The target is a bacterial DUF433 domain-containing protein: MTLLDRITVNPLQCGGRPCIRGMRIRVSDVLDLLGAGVEVDEILSDYPDLEREDIHAALLWASRYVNHPRLSA

The starting binder is an antibody Fv with a heavy and a light chain: VH: QVQLVQSGAEVKKPGASVKVSCKAFGYTYDNYLIHWVRQAPGQGLEWVGWILHSIGITKYAQKFQGRVTMTRDTSISTAYMELSRLRSDDTAVYYCARQERIGEKKWLAVWGQGTMVTVSS VL: DIQMTQSPSSVSASVGDRVTIACRASQDIGSYLNWYQQRPGKAPQLLIYAADILHSGVPSRFSGSGSGTDFTLTINSLQPEDFATYYCQQYVNGRWTFGGGTKLEIK

Folding the sequences together gives this model.
């Protein structure tokens, strides 16, 4: 299982948005917490089902997502 | 120049609930933590918790877990703190404050004016 | 939970004096320590963050020092506007706690 396999997209969960291993925690939730200055160790303490590799996966997924070219309509 | 403006003073009876608002002005984004800190008359400062404005995730001090609810309305840049089952020792000034940071260094530099909540029979 | 103990609880001093206020954490908090000033009837104002860095606009007569468990706030050449209560505050693990405060009386 690769790091990015930790990111799941299920239309019946999280509104089809990327989430962590089928949990209700979205990639965007992790990013917003980090962006607001909540530390990784604090996030892991507050969400004990999360693993450090999940945080890395969320960051990597987001990095690859923003790297995709977009075409203006 | 960011600013926080809170709702007016409240007088409540024991057993009631109170909801205090904190409106943010001068902000260009919504990814910020709003903390709530209270101060009983003649006493020190006591952290109640925070809410992440953009997504509504909260963290509460253990003392208030089960009695406090923090919410927000992103369309009007307003955070709310509701405290239920009020007791006389909940009488305090309730402040909201915005977390600021540089890297791992964090602090509360922008404070609201405070909201006095009085709980009396 | 991390307890913050301030001493003294109050101090009386004259304009021009040097005042030192202590803050002790119940466990190692590194440099995750802030100092606030609160004048009567006003919201707290940040003085020092990360134990020893002055917030913008704070006079240089204020200084902070320490790391780990023992911290100090020093006011050199006390001014009349420095009459206030001073609080230390830690934020390790995102659980914020304040010291009990030190009331500074000028005279």
């Amino acid at each position: 299982m690769t790091l990015l396999d930790r990111i799941t997209v299920n239309p019946l969960q999280c509104g089809g948005r990327p989430c962590i291993r089928g949990m209700r925690i979205r990639v965007s939730d992790v990013l917003d917490l980090l962006g607001a200055g909540v530390e990784v160790d604090e996030i892991l303490s507050d969400y004990p089902d999360l693993e450090r590799e999940d945080i890395h996966a969320a960051l990597l997924w987001a990095s690859r997502y923003v790297n995709h070219p977009r075409l203006s309509a | 120049q960011v600013q926080l403006v809170q709702s007016g003073a409240e007088v409540k009876k024991p057993g009631a609930s109170v909801k205090v608002s904190c409106k943010a002005f001068g902000y260009t984004y919504d990814n910020y933590l709003i903390h709530w800190v209270r101060q009983a008359p003649g006493q020190g400062l006591e952290w109640v918790g925070w809410i992440l404005h953009s997504i509504g995730i909260t963290k509460y001090a253990q003392k208030f877990q089960g009695r406090v609810t923090m919410t927000r309305d992103t369309s009007i840049s307003t955070a709310y703190m509701e405290l239920s089952r009020l007791r006389s020792d909940d009488t305090a000034v309730y402040y909201c404050a915005r977390q600021e940071r540089i890297g791992e260094k964090k602090w509360l530099a922008v404070w609201g004016q405070g909201t006095m909540v009085t709980v009396s029979s | 939970d991390i307890q913050m103990t301030q001493s003294p609880s109050s101090v009386s001093a004259s304009v021009g004096d040097r005042v030192t206020i202590a803050c002790r954490a119940s466990q190692d908090i590194g440099s995750y320590l802030n100092w606030y000033q609160q004048r009567p009837g006003k919201a707290p104002q940040l003085l020092i963050y990360a134990a020893d860095i002055l917030h913008s606009g704070v006079p240089s007569r204020f200084s902070g020092s320490g790391s780990g468990t023992d911290f100090t706030l020093t006011i050199n050449s006390l001014q009349p506007e420095d009459f206030a209560t001073y609080y230390c505050q830690q934020y390790v693990n995102g659980r914020w706690t304040f010291g009990g405060g030190t009331k500074l009386e000028i005279k």

The site is an acidic stretch of the target, from Asp29 to Tyr47. One helix offers Asp29, Asp32, Leu33, Gly35 and Ala36, a loop carries Gly37, Val38 and Glu39, and the next helix presents Asp41, Glu42, Ser45 and Asp46. Numbering runs sequentially along each chain, without an antibody scheme. All structures and binding effects here are computed, not measured. Each round alters the best design so far, which we call the reference.

Does light N93L leave binding intact? No, it is predicted to impair binding severely. Light Asn93, in CDR-L3, only grazes target Glu42, and the leucine variant cannot be placed reliably on the target. So faint a contact does not explain the loss.

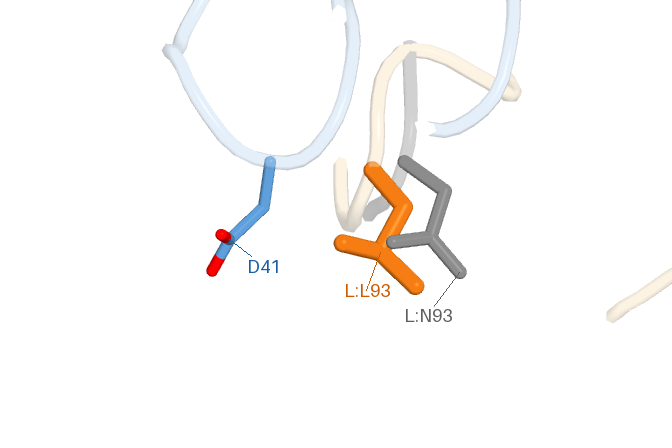
Light N93L overlaid on the reference pose near target Asp41, with the old side chain gray, the new one orange and the target blue. These views use one predicted model apiece and draw its polar contacts as dashes; the description keeps to bonds found in a majority of the models.

What's the verdict on heavy L52G? Unfavourable, with much weaker predicted binding. Heavy Leu52, in CDR-H2, lies against target Asp32, Leu33 and Ala36. The variant has no dependable pose, but glycine presumably leaves that helix face uncovered.

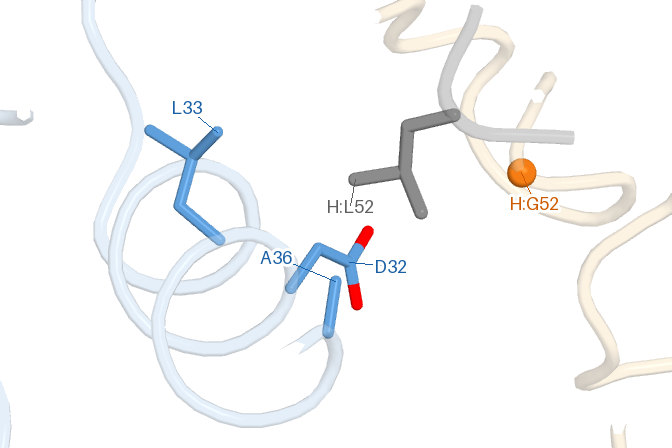
Heavy L52G with target Asp32, Leu33 and Ala36.

Following heavy N31F, how does the binder compare with the reference? It is expected to bind far worse. Heavy Asn31, in CDR-H1, hydrogen-bonds to the backbone of target Asp32 and Ala36. A phenyl ring cannot make those bonds and may be too bulky, though no trustworthy structure emerges to check this.

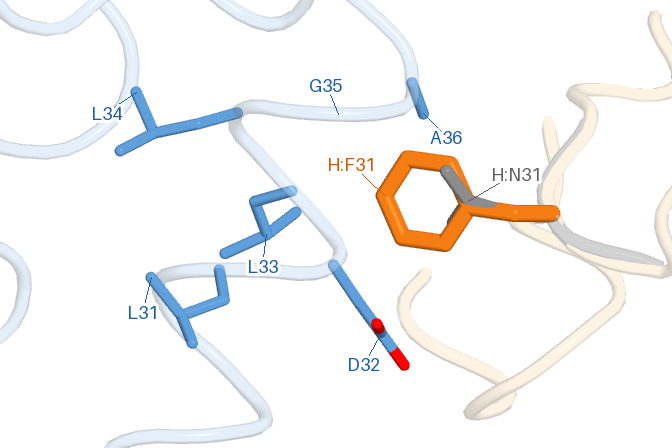
Heavy N31F overlaid on the reference pose beside target Leu31 through Ala36.

Does heavy L33K make this a weaker binder? Yes, weaker in the prediction. Heavy Leu33 rests on target Ala36. Where the variant sits is uncertain, but a charged lysine is probably a poor partner for that methyl group.

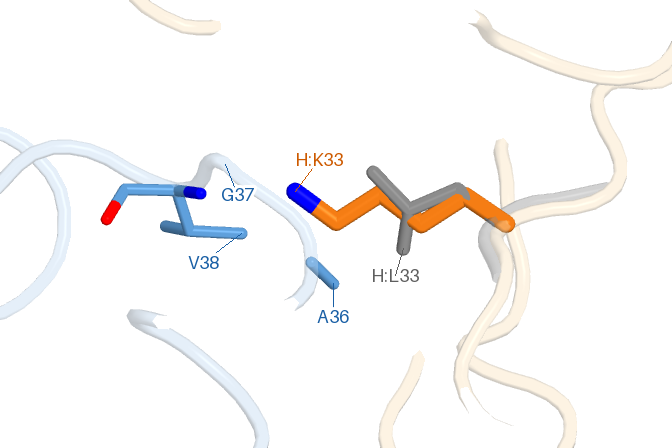
Heavy L33K overlaid on the reference pose near target Ala36, Gly37 and Val38.

Say we put heavy R101F into CDR-H3. Gain, loss, or no real change? A predicted gain, and this becomes the reference. The arginine hydrogen-bonds to the backbone of target Gly35 and touches Gly37, whereas phenylalanine covers Ala36 and Gly37. Such small residues plausibly let a flat ring lie close. The gain comes although heavy Asn31 loses its bond to target Ala36, heavy Leu52 its contact there, and heavy Lys106 its packing against target Glu39.

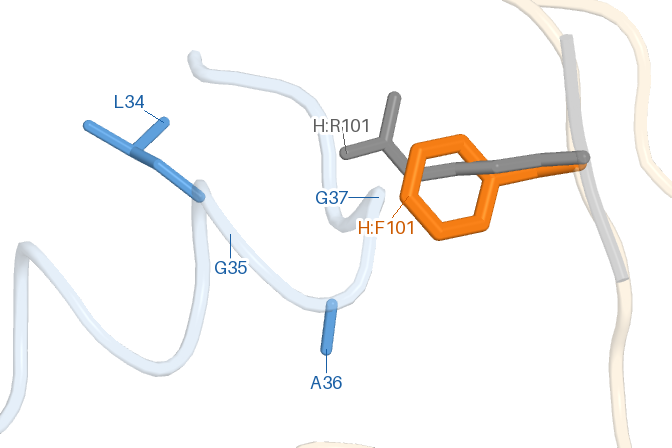
Heavy R101F with target Leu34 through Gly37.

Does binding survive heavy N31S unharmed? No, modelled binding weakens. In this reference heavy Asn31 leans on target Ala36, while serine instead bonds to the backbone of target Asp32. That bond apparently does not repay the lost packing.

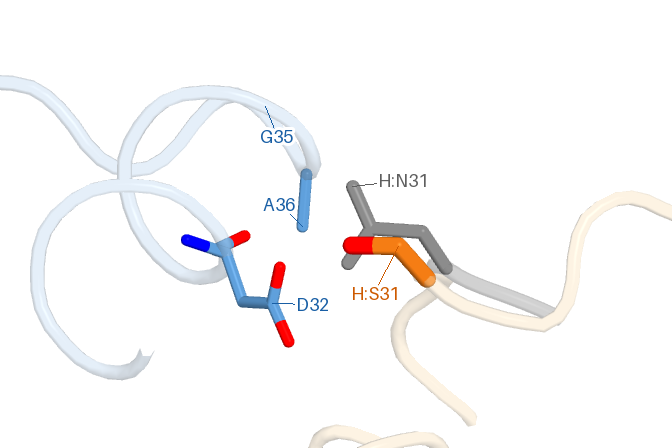
Heavy N31S with target Asp32, Gly35 and Ala36.

How should we judge heavy E104Y? Neutral: predicted binding holds, and the reference stays. Tyrosine replaces a negative charge near target Glu39 with packing against it. Meanwhile heavy Lys106 moves its salt bridge from target Glu39 to Glu42, so the effects may cancel.

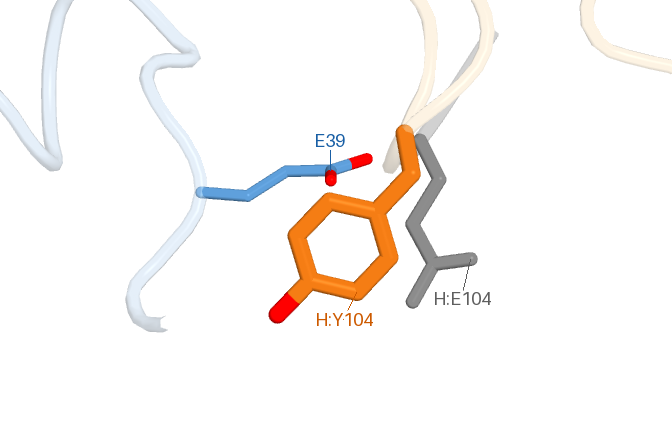
Heavy E104Y with target Glu39.

With heavy I55N and light Y32K together, how does the binder compare? It is predicted to bind better, and both changes carry forward. Heavy Ile55 lies against target Asp29 and Asp32, while asparagine hydrogen-bonds to Asp29. Light Tyr32 hardly reaches target Glu39, while lysine forms a salt bridge with it. Heavy Asn31 also slips off target Ala36. Both new side chains suit an acidic surface, but we cannot divide the credit.

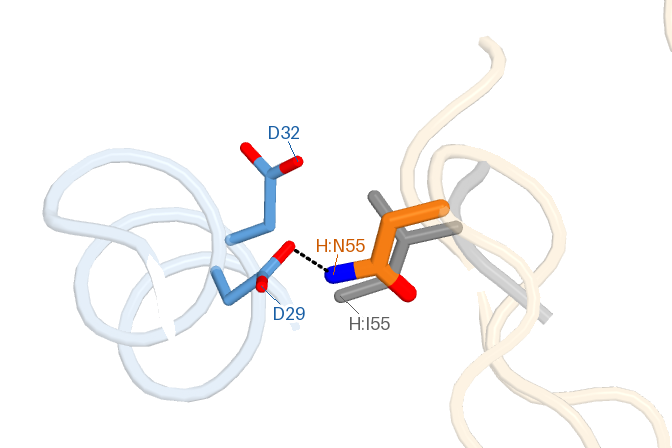
Heavy I55N with target Asp29 and Asp32.

Can you tell me whether heavy L33A weakens the binder? Yes, greatly, by the computation. Alanine loses the leucine's hold on target Ala36, and heavy Lys59 stops packing against target Asp46. Heavy Leu52 and Gln99 pick up contacts with target Ala36, but these seem no substitute for the longer hydrophobic side chain.

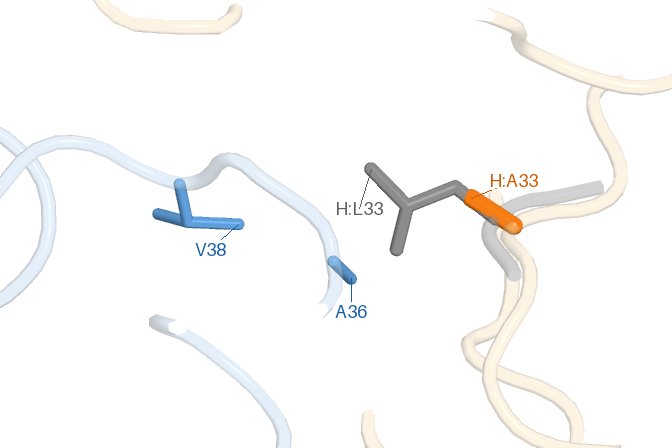
Heavy L33A with target Ala36 and Val38.

Suppose we make heavy K59Y. Gain, loss, or neither? A large predicted loss. Heavy Lys59 forms salt bridges with target Glu42 and Asp46. Tyrosine still touches Asp46 but pairs with neither charge, which is the likely cost. Heavy Leu33 also parts from target Ala36.

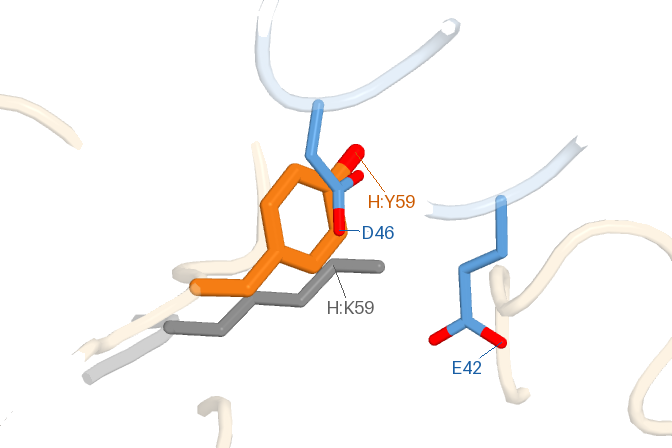
Heavy K59Y with target Glu42 and Asp46.

Does light N93L leave binding intact in the present reference? Yes, and it improves predicted binding, so we keep it. Where asparagine just brushes target Glu42, leucine settles against Asp41 and Ser45 on that helix. The same change does badly in the starting design. Perhaps the intervening changes steady the complex enough for leucine to use this surface, so a result in one background need not transfer to another.

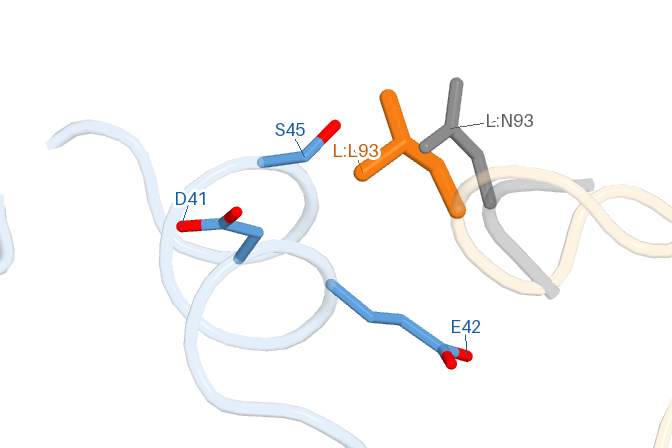
Light N93L with target Asp41, Glu42 and Ser45.

What's the verdict on heavy K105E? Neutral, with computed binding about the same, and the reference stands. Neither side chain keeps contact with the target, which probably explains why reversing the charge is tolerated. Elsewhere, heavy Asn55 regains a hydrogen bond to target Asp29.

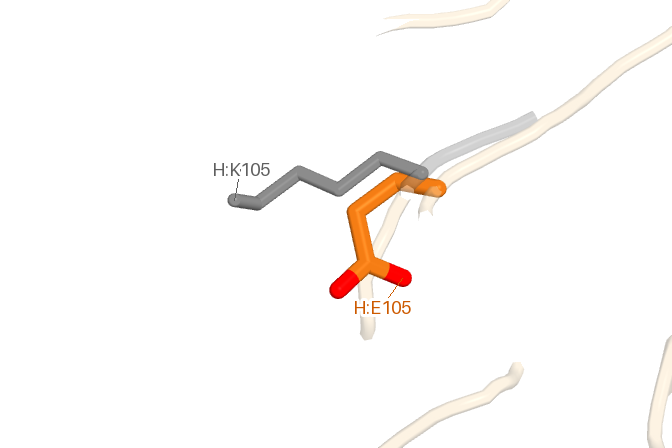
Heavy K105E, with no target residue near enough to draw.

After heavy Y29D and heavy I34L, where does the binder stand? It is expected to bind comparably, and neither change is kept. Neither CDR-H1 position engages the target steadily, before or after. Heavy Leu33 adds contact with target Val38 and heavy Asn55 bonds to target Asp32, without evident benefit.

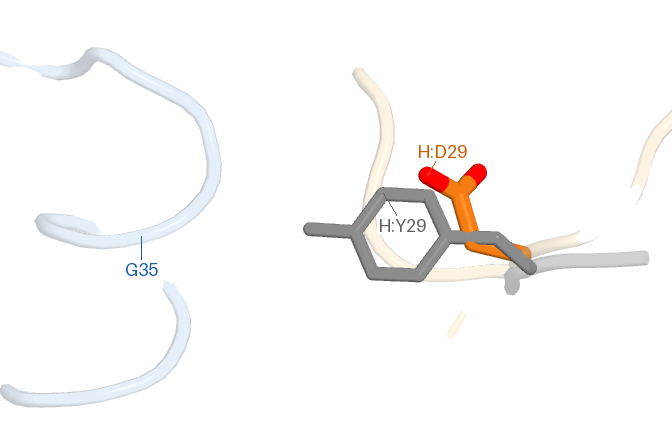
Heavy Y29D with target Gly35.

Would heavy K59Y make a weaker binder now that light Leu93 is present? Yes, a far weaker one in the model. Both salt bridges again vanish, leaving only packing against target Asp46. Heavy Leu33 loses target Ala36 and light Leu93 loses target Ser45, suggesting that the lysine helps seat the wider interface.

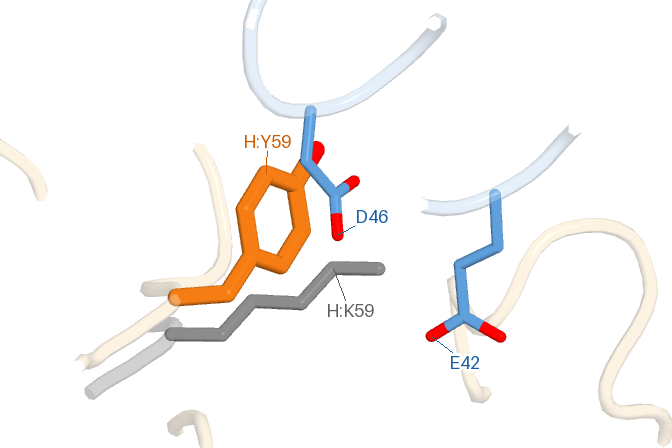
Heavy K59Y beside target Glu42 and Asp46.

Say we introduce light L93Y. Gain, loss, or no real change? A predicted loss. Tyrosine gives up the leucine's packing against target Asp41 and Ser45 and merely skims Glu42. Shape seems to matter more here than added size.

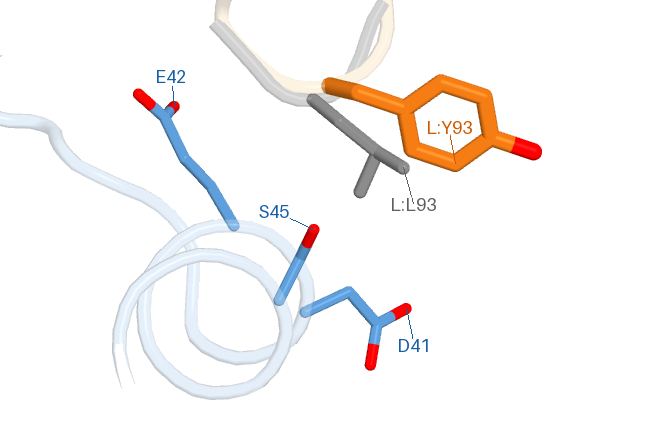
Light L93Y with target Asp41, Glu42 and Ser45.

Does heavy N31L leave binding intact? Yes, predicted binding is essentially untouched, and we retain the asparagine. Leucine trades the backbone bond to target Asp32 for packing across Asp32, Gly35 and Ala36. Heavy Ser54 and Asn55 gain hydrogen bonds to target Asp32 and Asp29, respectively, which may help even the exchange.

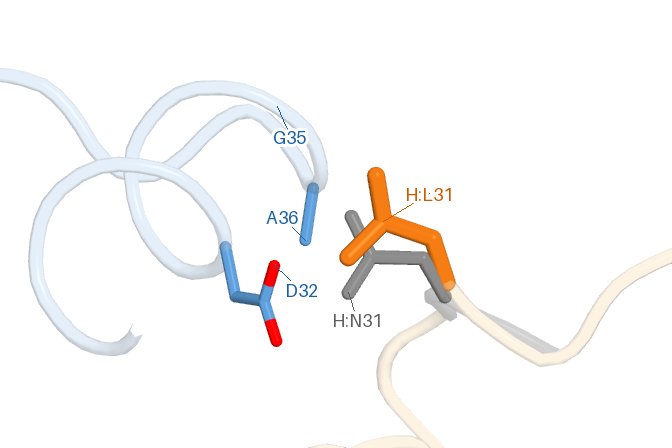
Heavy N31L with target Asp32, Gly35 and Ala36.

The best design carries heavy I55N and R101F with light Y32K and N93L. Its interface is confidently modelled, and it is predicted to bind far better than the start: VH: QVQLVQSGAEVKKPGASVKVSCKAFGYTYDNYLIHWVRQAPGQGLEWVGWILHSNGITKYAQKFQGRVTMTRDTSISTAYMELSRLRSDDTAVYYCARQEFIGEKKWLAVWGQGTMVTVSS VL: DIQMTQSPSSVSASVGDRVTIACRASQDIGSKLNWYQQRPGKAPQLLIYAADILHSGVPSRFSGSGSGTDFTLTINSLQPEDFATYYCQQYVLGRWTFGGGTKLEIK

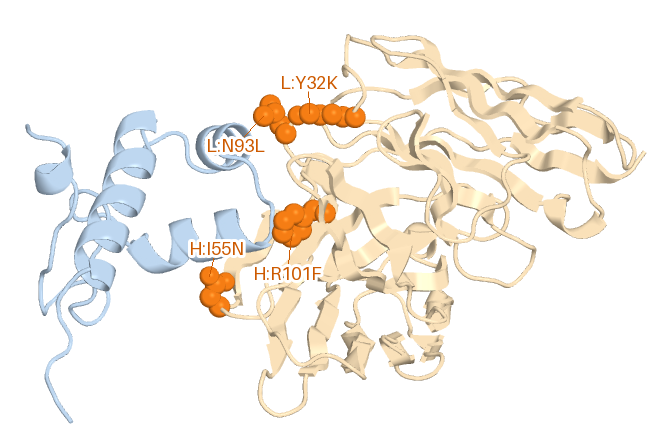
The whole final complex, with the target pale blue, the binder pale orange and the side chains that differ from the start as orange spheres.

So what does this target want from a binder? The predictions favour a hydrophobic centre flanked by positive charges. In the centre, heavy Leu33 and Phe101 cover target Ala36, with the ring extending over Gly37, while heavy Leu52 and Ile57 meet target Leu33. Around it, heavy Lys59 pairs with target Glu42 and Asp46, light Arg95 with target Asp46, and light Lys32 with target Glu39, though that lysine's benefit is seen only alongside polar heavy Asn55. Leucine suits light position 93 once the other changes are present, and heavy position 31 prefers a mid-sized asparagine or leucine.

The predictions argue against shrinking heavy Leu33 or Leu52, putting lysine at heavy 33, or trading the charge of heavy Lys59 for a ring. They also disfavour serine or phenylalanine at heavy 31 and tyrosine at light 93, while the changes tried at positions that never engage the target offer no clear return.